Fitting an antibody to a mixed surface on aspartate dehydrogenase

How can one binder suit a surface where oily side chains, acidic groups and exposed backbone lie side by side? Each asks for something different: nonpolar cover, a countercharge, or a well-placed hydrogen bond partner. An antibody Fv faces this problem at a patch of strands and loops on aspartate dehydrogenase from Eisenbergiella.

The target sequence is MKLFRRKNEQEDHAWDGQQPAMKSSICTGETVAGFLDAGGKFQEIMLIAGEEDLAFFCRKYGLKKEEIKHIF

The starting antibody is VH: QVQLVQSGAEVKKPGSSVKVSCKASGYTSNNYIISWVRQAPGQGLEYLGIILVEVGPTNYNEKFKGRVTITADKSTSTAYMELSSLRSEDTAVYYCARGKFELGKRYNPMAVWGQGTMVTVSS VL: DVVMTQSPLSLPVTLGQPASISCRSSQSVVEYYGRKHLYWFQQRPGQSPRRLIYEASNLDSGVPDRFSGSGSGTDFTLKISRVEAEDVGVYYCMQASRESMTFGQGTKLEIK

Here is the predicted structure of the unmutated complex.
């Protein structure tokens, strides 16, 4: 119980309550995962090159894939 | 095979606007981008902007900020570029070009080009 | 604001001889997991541009294998191993960055 709770508590909670998003460049296809802050500005966290990076982002921030808004 | 067919040549007066269309024919997917590029007589290629047709987002060359508007009608597979406040230096051939956009897979810009649309801005 | 500089701007070549066109970027060209956002286009007289090479070194379908692209960082090259008459035209490099696309000035290839 506590080991699983401590493993879950290794999740980063700095962005709790803010909208997770992925922003893609239509000029390169480059995609960056991050969050929309309280003012609606996109804050970049990490580059997403494939599904493994998206899975890591979701795991690190305690997110489900379907919670992530796709913006441009 | 995809072909891009653009609207016909235009002659415009300074201060007016022009709207050029670019229709995709043949097989098209819903995951494509249309770029707009112009070429003044005897000059090189100049990027104007791009649209992701299915979703709608655009990017514009800062040089044309506020004068270029790019739109699309996915039901007719047609993209549009409108350039406002025309000046004589806007005289050019305007091209559309199609590429693919697949998130996390393939990005492939400007693979297929339209025939070009001559826009002449003259008093 | 990325500037692409091509060299030479005019390239007279004898039929059957090699040709080499340089493209230099003012900033390192974006690479995204080994994919270099650098492209080469050919424009024959009176025609629309045609893409020859994508991601710096990959030939488009239907492009003869006498064309090749190479380079990384800021320096890129298009080579034609043996120039043929149909190769006459203007060649452009283009880079894509997150916020824009930029063409070089073009290199006019002529048969001498």
């Amino acid at each position: 119980m506590k080991l699983f709770r401590r493993k879950n508590e290794q999740e980063d909670h700095a962005w709790d309550g803010q909208q997770p998003a992925m922003k893609s460049s239509i000029c390169t296809g480059e995609t960056v995962a991050g969050f929309l802050d309280a003012g609606g500005k996109f804050q970049e966290i990490m580059l997403i090159a494939g599904e493994e990076d998206l899975a890591f982002f979701c795991r690190k921030y305690g997110l489900k894939k379907e919670e992530i808004k796709h913006i441009f | 095979q995809v072909q891009l067919v653009q609207s016909g040549a235009e002659v415009k007066k300074p201060g007016s606007s022009v709207k050029v269309s670019c229709k995709a024919s043949g097989y098209t997917s819903n995951n494509y981008i249309i770029s707009w590029v112009r070429q003044a007589p005897g000059q090189g290629l100049e990027y104007l902007g791009i649209i992701l047709v299915e979703v709608g987002p655009t990017n514009y060359n800062e040089k044309f900020k506020g004068r270029v508007t790019i739109t699309a009608d996915k039901s007719t597979s047609t993209a549009y570029m409108e350039l406002s406040s025309l000046r004589s230096e806007d005289t050019a051939v305007y091209y559309c070009a199609r590429g693919k956009f697949e998130l996390g897979k393939r990005y492939n810009p400007m693979a297929v080009w339209g025939q070009g649309t001559m826009v002449t801005v003259s008093s | 604001d990325v500037v692409m500089t091509q060299s030479p701007l005019s390239l007279p070549v004898t039929l059957g001889q090699p040709a080499s066109i340089s493209c230099r970027s003012s900033q390192s060209v974006v690479e995204y997991y080994g994919r270099k956002h650098l492209y080469w286009f050919q424009q024959r007289p009176g025609q629309s541009p045609r893409r020859l090479i994508y991601e710096a070194s990959n030939l488009d379908s239907g492009v003869p294998d006498r064309f090749s692209g190479s380079g990384s960082g800021t320096d890129f090259t298009l080579k034609i191993s043996r120039v043929e008459a149909e190769d006459v035209g203007v060649y452009y490099c283009m880079q894509a960055s997150r916020e824009s696309m930029t063409f070089g000035q073009g290199t006019k290839l002529e048969i001498k």

All structures and effects on binding here are computed predictions, not measurements. Numbering runs sequentially along each chain, and antibody residues are marked heavy or light. Each round mutates the template, the best design so far.

What happens with heavy Asn59Asp + heavy Phe101Tyr + light Arg98Lys? Predicted binding is about the same, and the starting design remains the template. Light Arg98 forms salt bridges with target Glu30 and Glu44, which lysine only grazes. Heavy Tyr101 loses the phenylalanine's contacts with target Ile26 and Gly29, while heavy Asp59 stays against Ile26 and Cys27. New contacts elsewhere, including heavy Leu103 with target Phe72, may offset the losses.

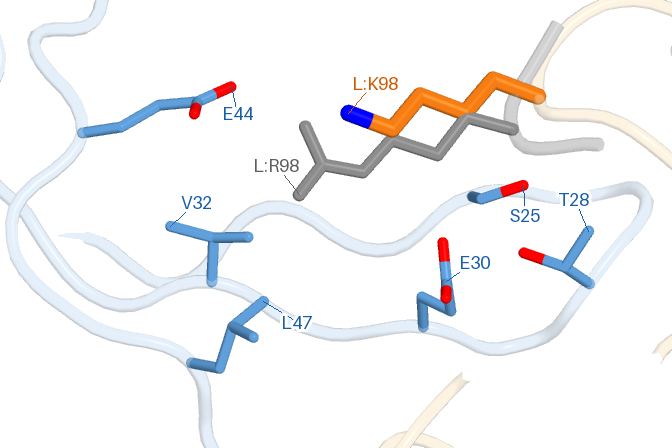
Light Arg98Lys is shown with the old side chain in gray, the new in orange, and target residues including Glu30 and Glu44 in blue. Dashes in these pictures mark polar contacts in a single prediction; the text follows the consensus of the predictions, so the two can differ.

How does heavy Tyr107Val + light Ser97Tyr fare? The pair is predicted to bind far more weakly and is dropped. In the template, heavy Tyr107 lies along target Ile26 to Gly29 and hydrogen bonds to the backbone of Ile26 and Cys27, while light Ser97 only brushes that loop. The variant cannot be placed reliably, so its contacts offer no explanation.

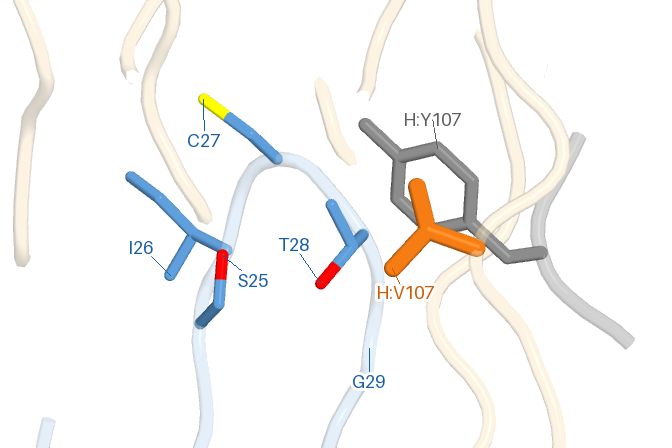
Heavy Tyr107Val is shown beside target Ser25 through Gly29.

What about heavy Ile51Gly + light Tyr32His + light Tyr33Phe? These mutations are expected to reduce affinity, so the template stands. Light Tyr32 rests against target Leu47 and Ala49 and hydrogen bonds to the backbone of Thr31 and Ile48, whereas histidine engages only Glu30. Light Phe33, lacking a hydroxyl, loses the bond to target Asp53 and moves to Val32, Met46 and Leu47. The lost hydrogen bonds may matter, though heavy position 51, which has no lasting target contact, could act indirectly.

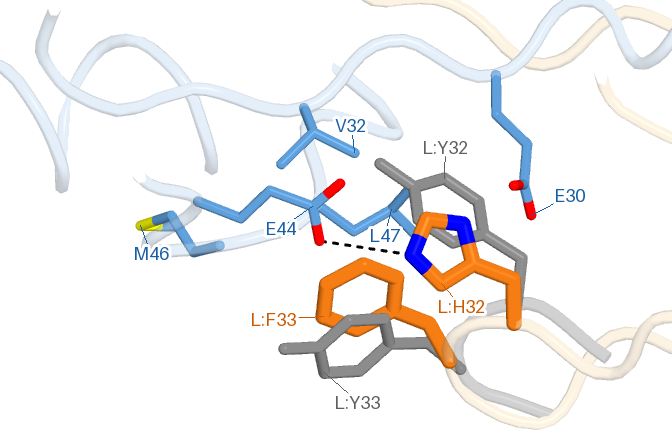
Light Tyr32His + Tyr33Phe appear near target Glu30, Val32, Met46 and Leu47, with the old binder overlaid on the new pose.

Would heavy Ile50Asp + heavy Tyr107Arg + light Arg98Gln change binding? A large loss of affinity is predicted, and the set is discarded. No trustworthy complex emerges. Judging from the template, aspartate would put a charge beside nonpolar target Ile26, glutamine could not keep the salt bridges to target Glu30 and Glu44, and the tyrosine's contacts would be disturbed too.

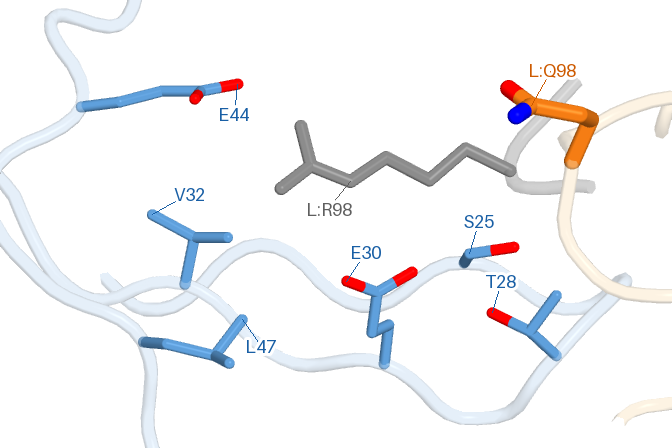
Light Arg98Gln is overlaid on the earlier pose near target Ser25, Glu30 and Glu44.

What follows from heavy Tyr107Asn + light His37Tyr + light Ser97Phe? This variant is predicted to bind more tightly and becomes the template. The antibody shifts, and heavy Asn107 trades the tyrosine's broad contact for a hold on target Thr28, including a hydrogen bond between their backbones. Light Tyr37 bonds to target Glu30, where histidine bonded to the Thr28 backbone, and light Phe97 merely skims Glu30. With the whole pose moving, no single mutation can take the credit.

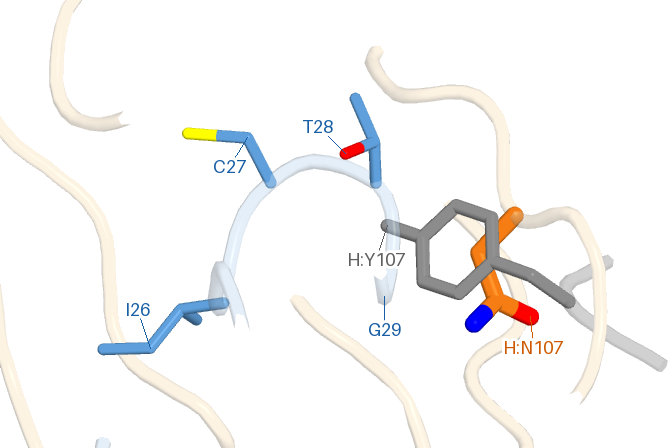
Heavy Tyr107Asn is shown with target Ile26, Cys27, Thr28 and Gly29.

How does this template respond to heavy Leu52Asp + light Arg35Ser? Much weaker binding is predicted, and neither mutation is kept. Heavy Leu52 sits against target Phe72, and light Arg35 hydrogen bonds to the backbone of target Thr28. The variant has no dependable pose, but a carboxylate is plausibly a poor neighbor for the ring, and serine may be too short to replace arginine.

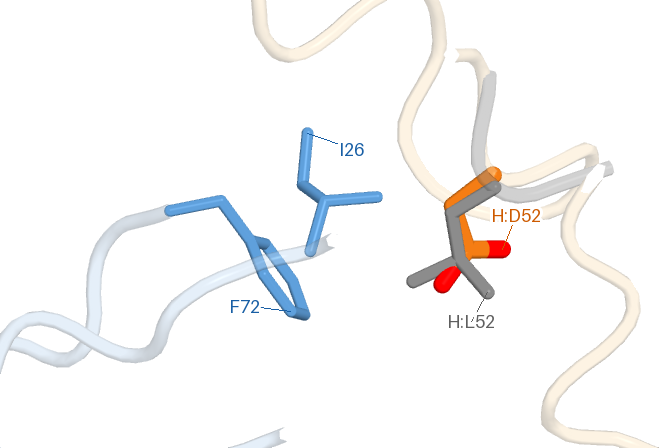
Heavy Leu52Asp is overlaid on the earlier pose beside target Ile26 and Phe72.

What do heavy Leu103Pro + light Tyr32Phe do together? They are expected to reduce affinity sharply and are left behind. Proline keeps the leucine's contact with target His70. Light Tyr32 only grazes target Leu47 in this template, and phenylalanine finds no stable contact. Its neighbors light Glu31 and Tyr33 also let go of target Leu47 and Ala49. That loop may be loosening, but heavy Gly104 gains hydrogen bonds, and the contacts do not fully explain so large a drop.

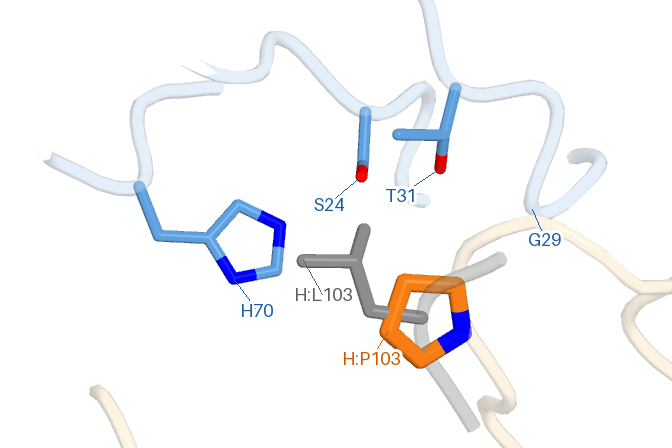
Heavy Leu103Pro appears with target Ser24, Gly29, Thr31 and His70, with the old binder overlaid on the new pose.

Where does heavy Asn107Ala + light Val30Arg lead? The pair is expected to enhance affinity, and both mutations join the template. Alanine keeps the asparagine's packing and backbone hydrogen bond with target Thr28, so the amide appears dispensable. Light Arg30 forms a salt bridge with target Glu30, where valine had no lasting contact. Pairing that acid is a plausible source of the gain, although the round does not separate the mutations.

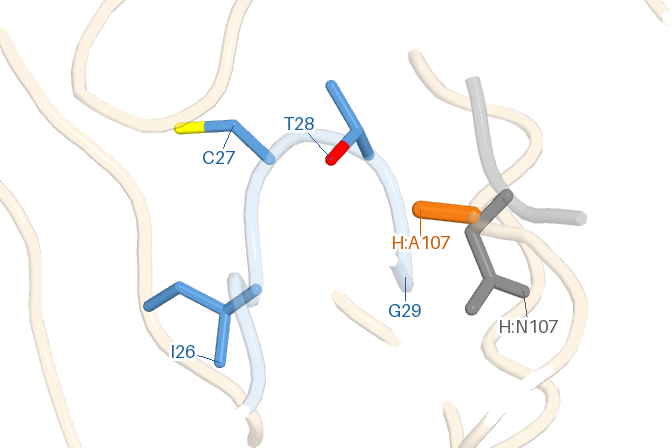
Heavy Asn107Ala is shown with target Ile26 through Gly29.

How about heavy Ile50Phe + heavy Ile51Leu + heavy Pro57His? This design is predicted to bind far more weakly, leaving the template unchanged. Heavy Ile50 and Pro57 lie against target Ile26 and Phe72 respectively, while heavy Ile51 hardly reaches Ile26. The larger rings may crowd these nonpolar contacts, but there is no reliable structure of the variant to confirm it.

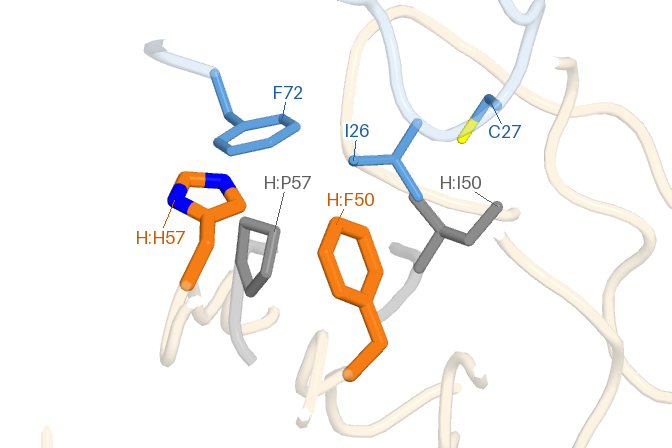
Heavy Pro57His + Ile50Phe are shown with target Ile26, Cys27 and Phe72.

What is the effect of heavy Leu103Asn + light Tyr32His? Expected affinity hardly moves, and the template stays. Heavy Asn103 exchanges contacts with target His70 and Phe72 for a hydrogen bond to Ser24. Light Tyr32, again bonded to the backbone of target Thr31 and Ile48 in this template, gives way to a histidine that only rests against Glu30 and Ala49. The new heavy-chain bond may compensate.

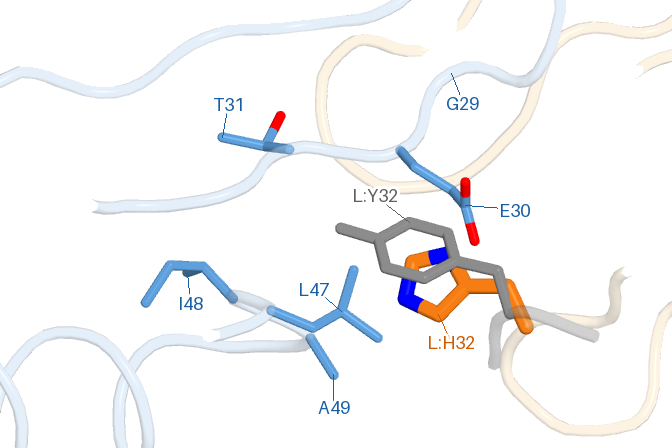
Light Tyr32His is shown with target Gly29 through Thr31 and Leu47 through Ala49.

What would you expect from heavy Leu52Phe + light Arg30Thr + light Tyr32Asn? The prediction is much weaker binding, and none is carried forward. The variant's placement is uncertain, so only the template offers clues. Threonine cannot form the salt bridge to target Glu30, asparagine probably cannot span the tyrosine's contacts, and phenylalanine adds bulk beside target Ile26 and Phe72.

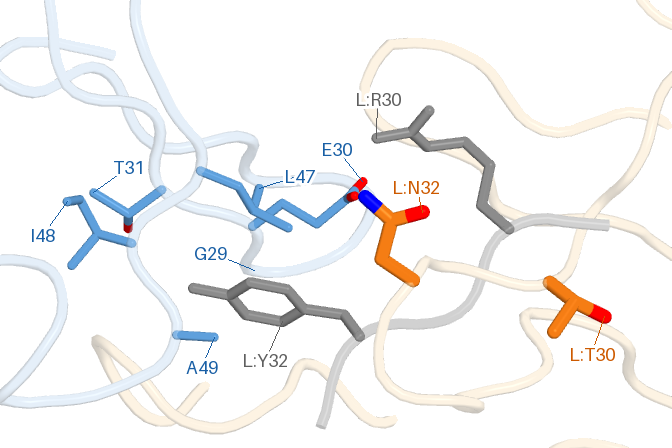
Light Tyr32Asn + Arg30Thr are overlaid on the earlier pose near target Glu30, Thr31 and Ile48.

How does heavy Ala107Tyr + light Tyr32Leu + light Ser100Arg compare with the template? It is expected to reduce affinity greatly and is set aside. Heavy Tyr107 bonds to the backbone of target Ile26 but gives up the alanine's backbone bond with Thr28. Light Leu32 still touches target Glu30 and Leu47, without the tyrosine's hydrogen bonds. Light position 100 remains marginal beside target Cys27, which suggests that the other mutations matter more.

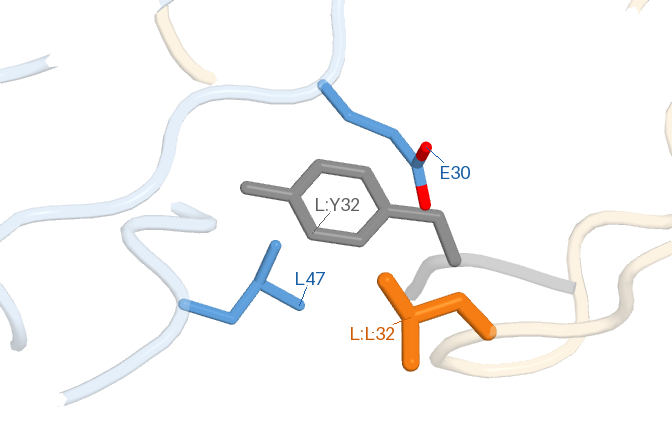
Light Tyr32Leu appears with target Glu30 and Leu47, with the old binder overlaid on the new pose.

And light Tyr32Trp + light Ala96Arg + light Ser100Gln? Binding is predicted to be far weaker, so the template holds. Tryptophan meets target Glu30 and Leu47 but loses the backbone bonds to Thr31 and Ile48. Light Arg96 gains a bond to the backbone of target Cys27, which alanine only brushed, while light Gln100 has no lasting contact. Light Tyr33, Tyr37 and Arg98 also lose hydrogen bonds, perhaps because the added bulk displaces them.

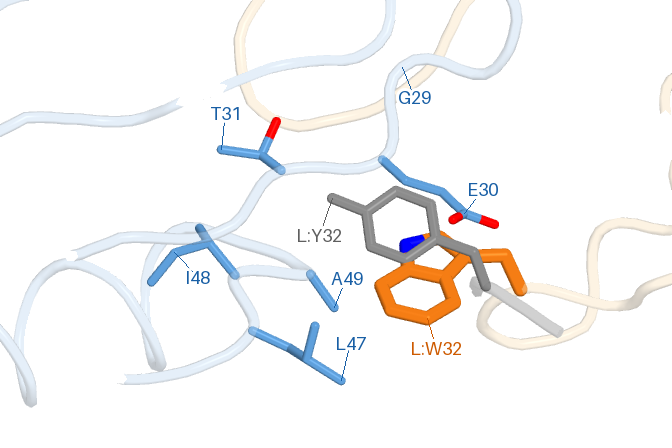
Light Tyr32Trp is shown with target Glu30, Thr31, Leu47 and Ile48.

Does heavy Ile51Leu + light Tyr33Leu + light Phe97Leu make a difference? Predicted affinity is roughly unchanged, and the mutations are not adopted. Light Leu33 keeps the contact with target Ala49 but loses the tyrosine's bond to the Gly50 backbone. Heavy position 51 and light position 97 have little target contact before or after, which may explain the tolerance here.

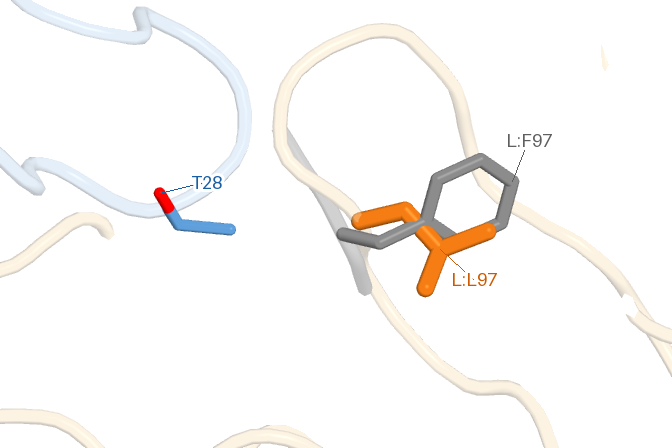
Light Phe97Leu is shown near target Thr28.

What comes of heavy Gly104Leu + heavy Arg106Pro + light Tyr37His? The result is predicted to bind more tightly and takes over as the template. Heavy Leu104 settles against target Thr31, which glycine scarcely reached. Heavy Pro106, like the arginine, has only a glancing contact with target Thr28, though it might stiffen its own loop. Light His37 stays against target Thr28 and Glu30 without the tyrosine's backbone bond. Added packing and a firmer loop are both possible reasons.

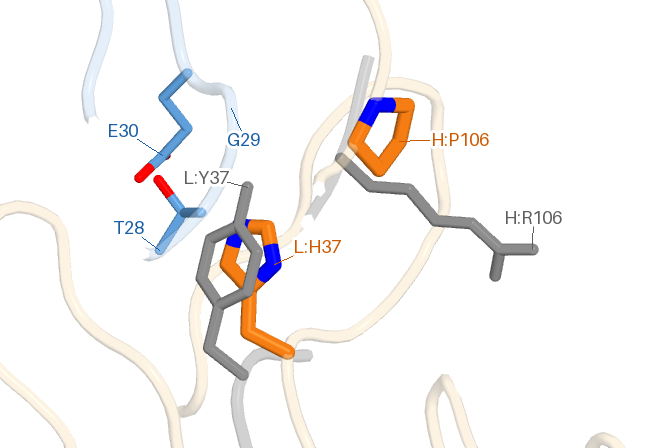
Light Tyr37His + heavy Arg106Pro are shown with target Thr28, Gly29 and Glu30.

What happens with heavy Asn59Phe + light Arg98Thr? The pair is expected to reduce affinity substantially and is not kept. Heavy Asn59 lies against target Ile26 and Cys27, whereas phenylalanine only skims Ile26. Light Thr98 loses the arginine's salt bridge to target Glu44, its hydrogen bond to Ser25 and its contact with Glu30. Either mutation could account for the large drop.

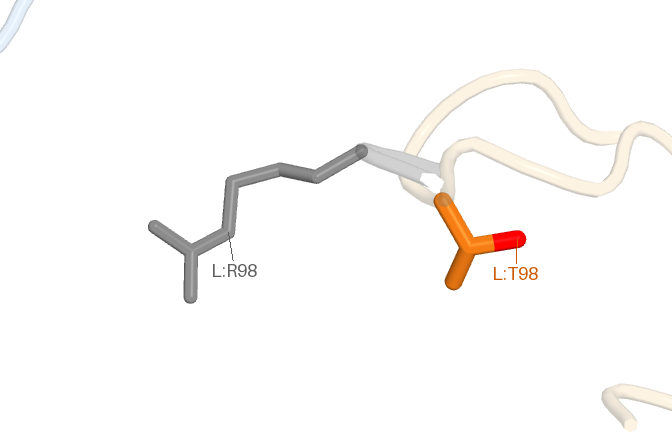
Light Arg98Thr is shown with the old binder overlaid on the new pose and no target residue near enough to draw.

The best design of the series differs from the start by heavy Gly104Leu + heavy Arg106Pro + heavy Tyr107Ala + light Val30Arg + light Ser97Phe, with light position 37 back at histidine. It is predicted to bind far more tightly than the start, and its interface is modelled with moderate confidence.

Its sequence is VH: QVQLVQSGAEVKKPGSSVKVSCKASGYTSNNYIISWVRQAPGQGLEYLGIILVEVGPTNYNEKFKGRVTITADKSTSTAYMELSSLRSEDTAVYYCARGKFELLKPANPMAVWGQGTMVTVSS VL: DVVMTQSPLSLPVTLGQPASISCRSSQSVREYYGRKHLYWFQQRPGQSPRRLIYEASNLDSGVPDRFSGSGSGTDFTLKISRVEAEDVGVYYCMQAFRESMTFGQGTKLEIK

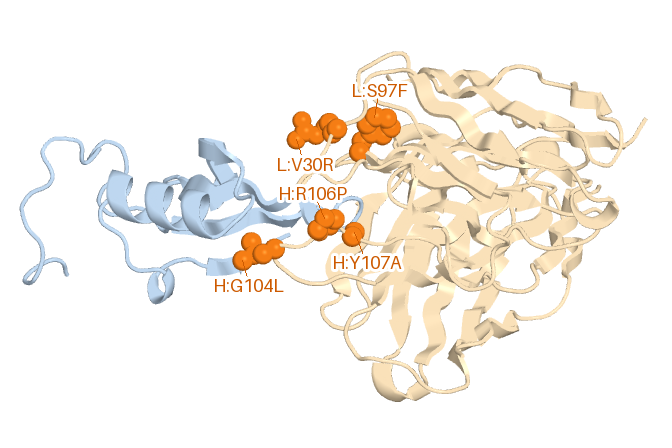
The whole complex shows the target in pale blue and the antibody in pale orange, with side chains that differ from the start as orange spheres.

So what does this target want? Because the mutations come in groups, each preference is an inference. Around target Ile26, Cys27 and Phe72, the predictions favor a mostly nonpolar cover from heavy Ile50, Leu52, Pro57, Asn59 and Phe101 and light Met101. Beside it, heavy Leu103 meets target His70 and heavy Leu104 meets target Thr31. At heavy position 107 they favor alanine or asparagine, whose backbone pairs with target Thr28. Small size alone may not suffice, since the valine variant fares poorly.

For target Glu30 and Glu44, the predictions favor arginines at light positions 30 and 98, with lysine tolerated at 98 in one combination. At light position 32 they favor tyrosine, which combines packing with hydrogen bonds to the target backbone. Histidine there gives mixed results, and every other replacement tried belongs to a design predicted to bind far more weakly. The predictions also argue against aspartate or phenylalanine at heavy positions 50 and 52, aromatic rings at heavy 57 and 59, and a neutral side chain at light 98.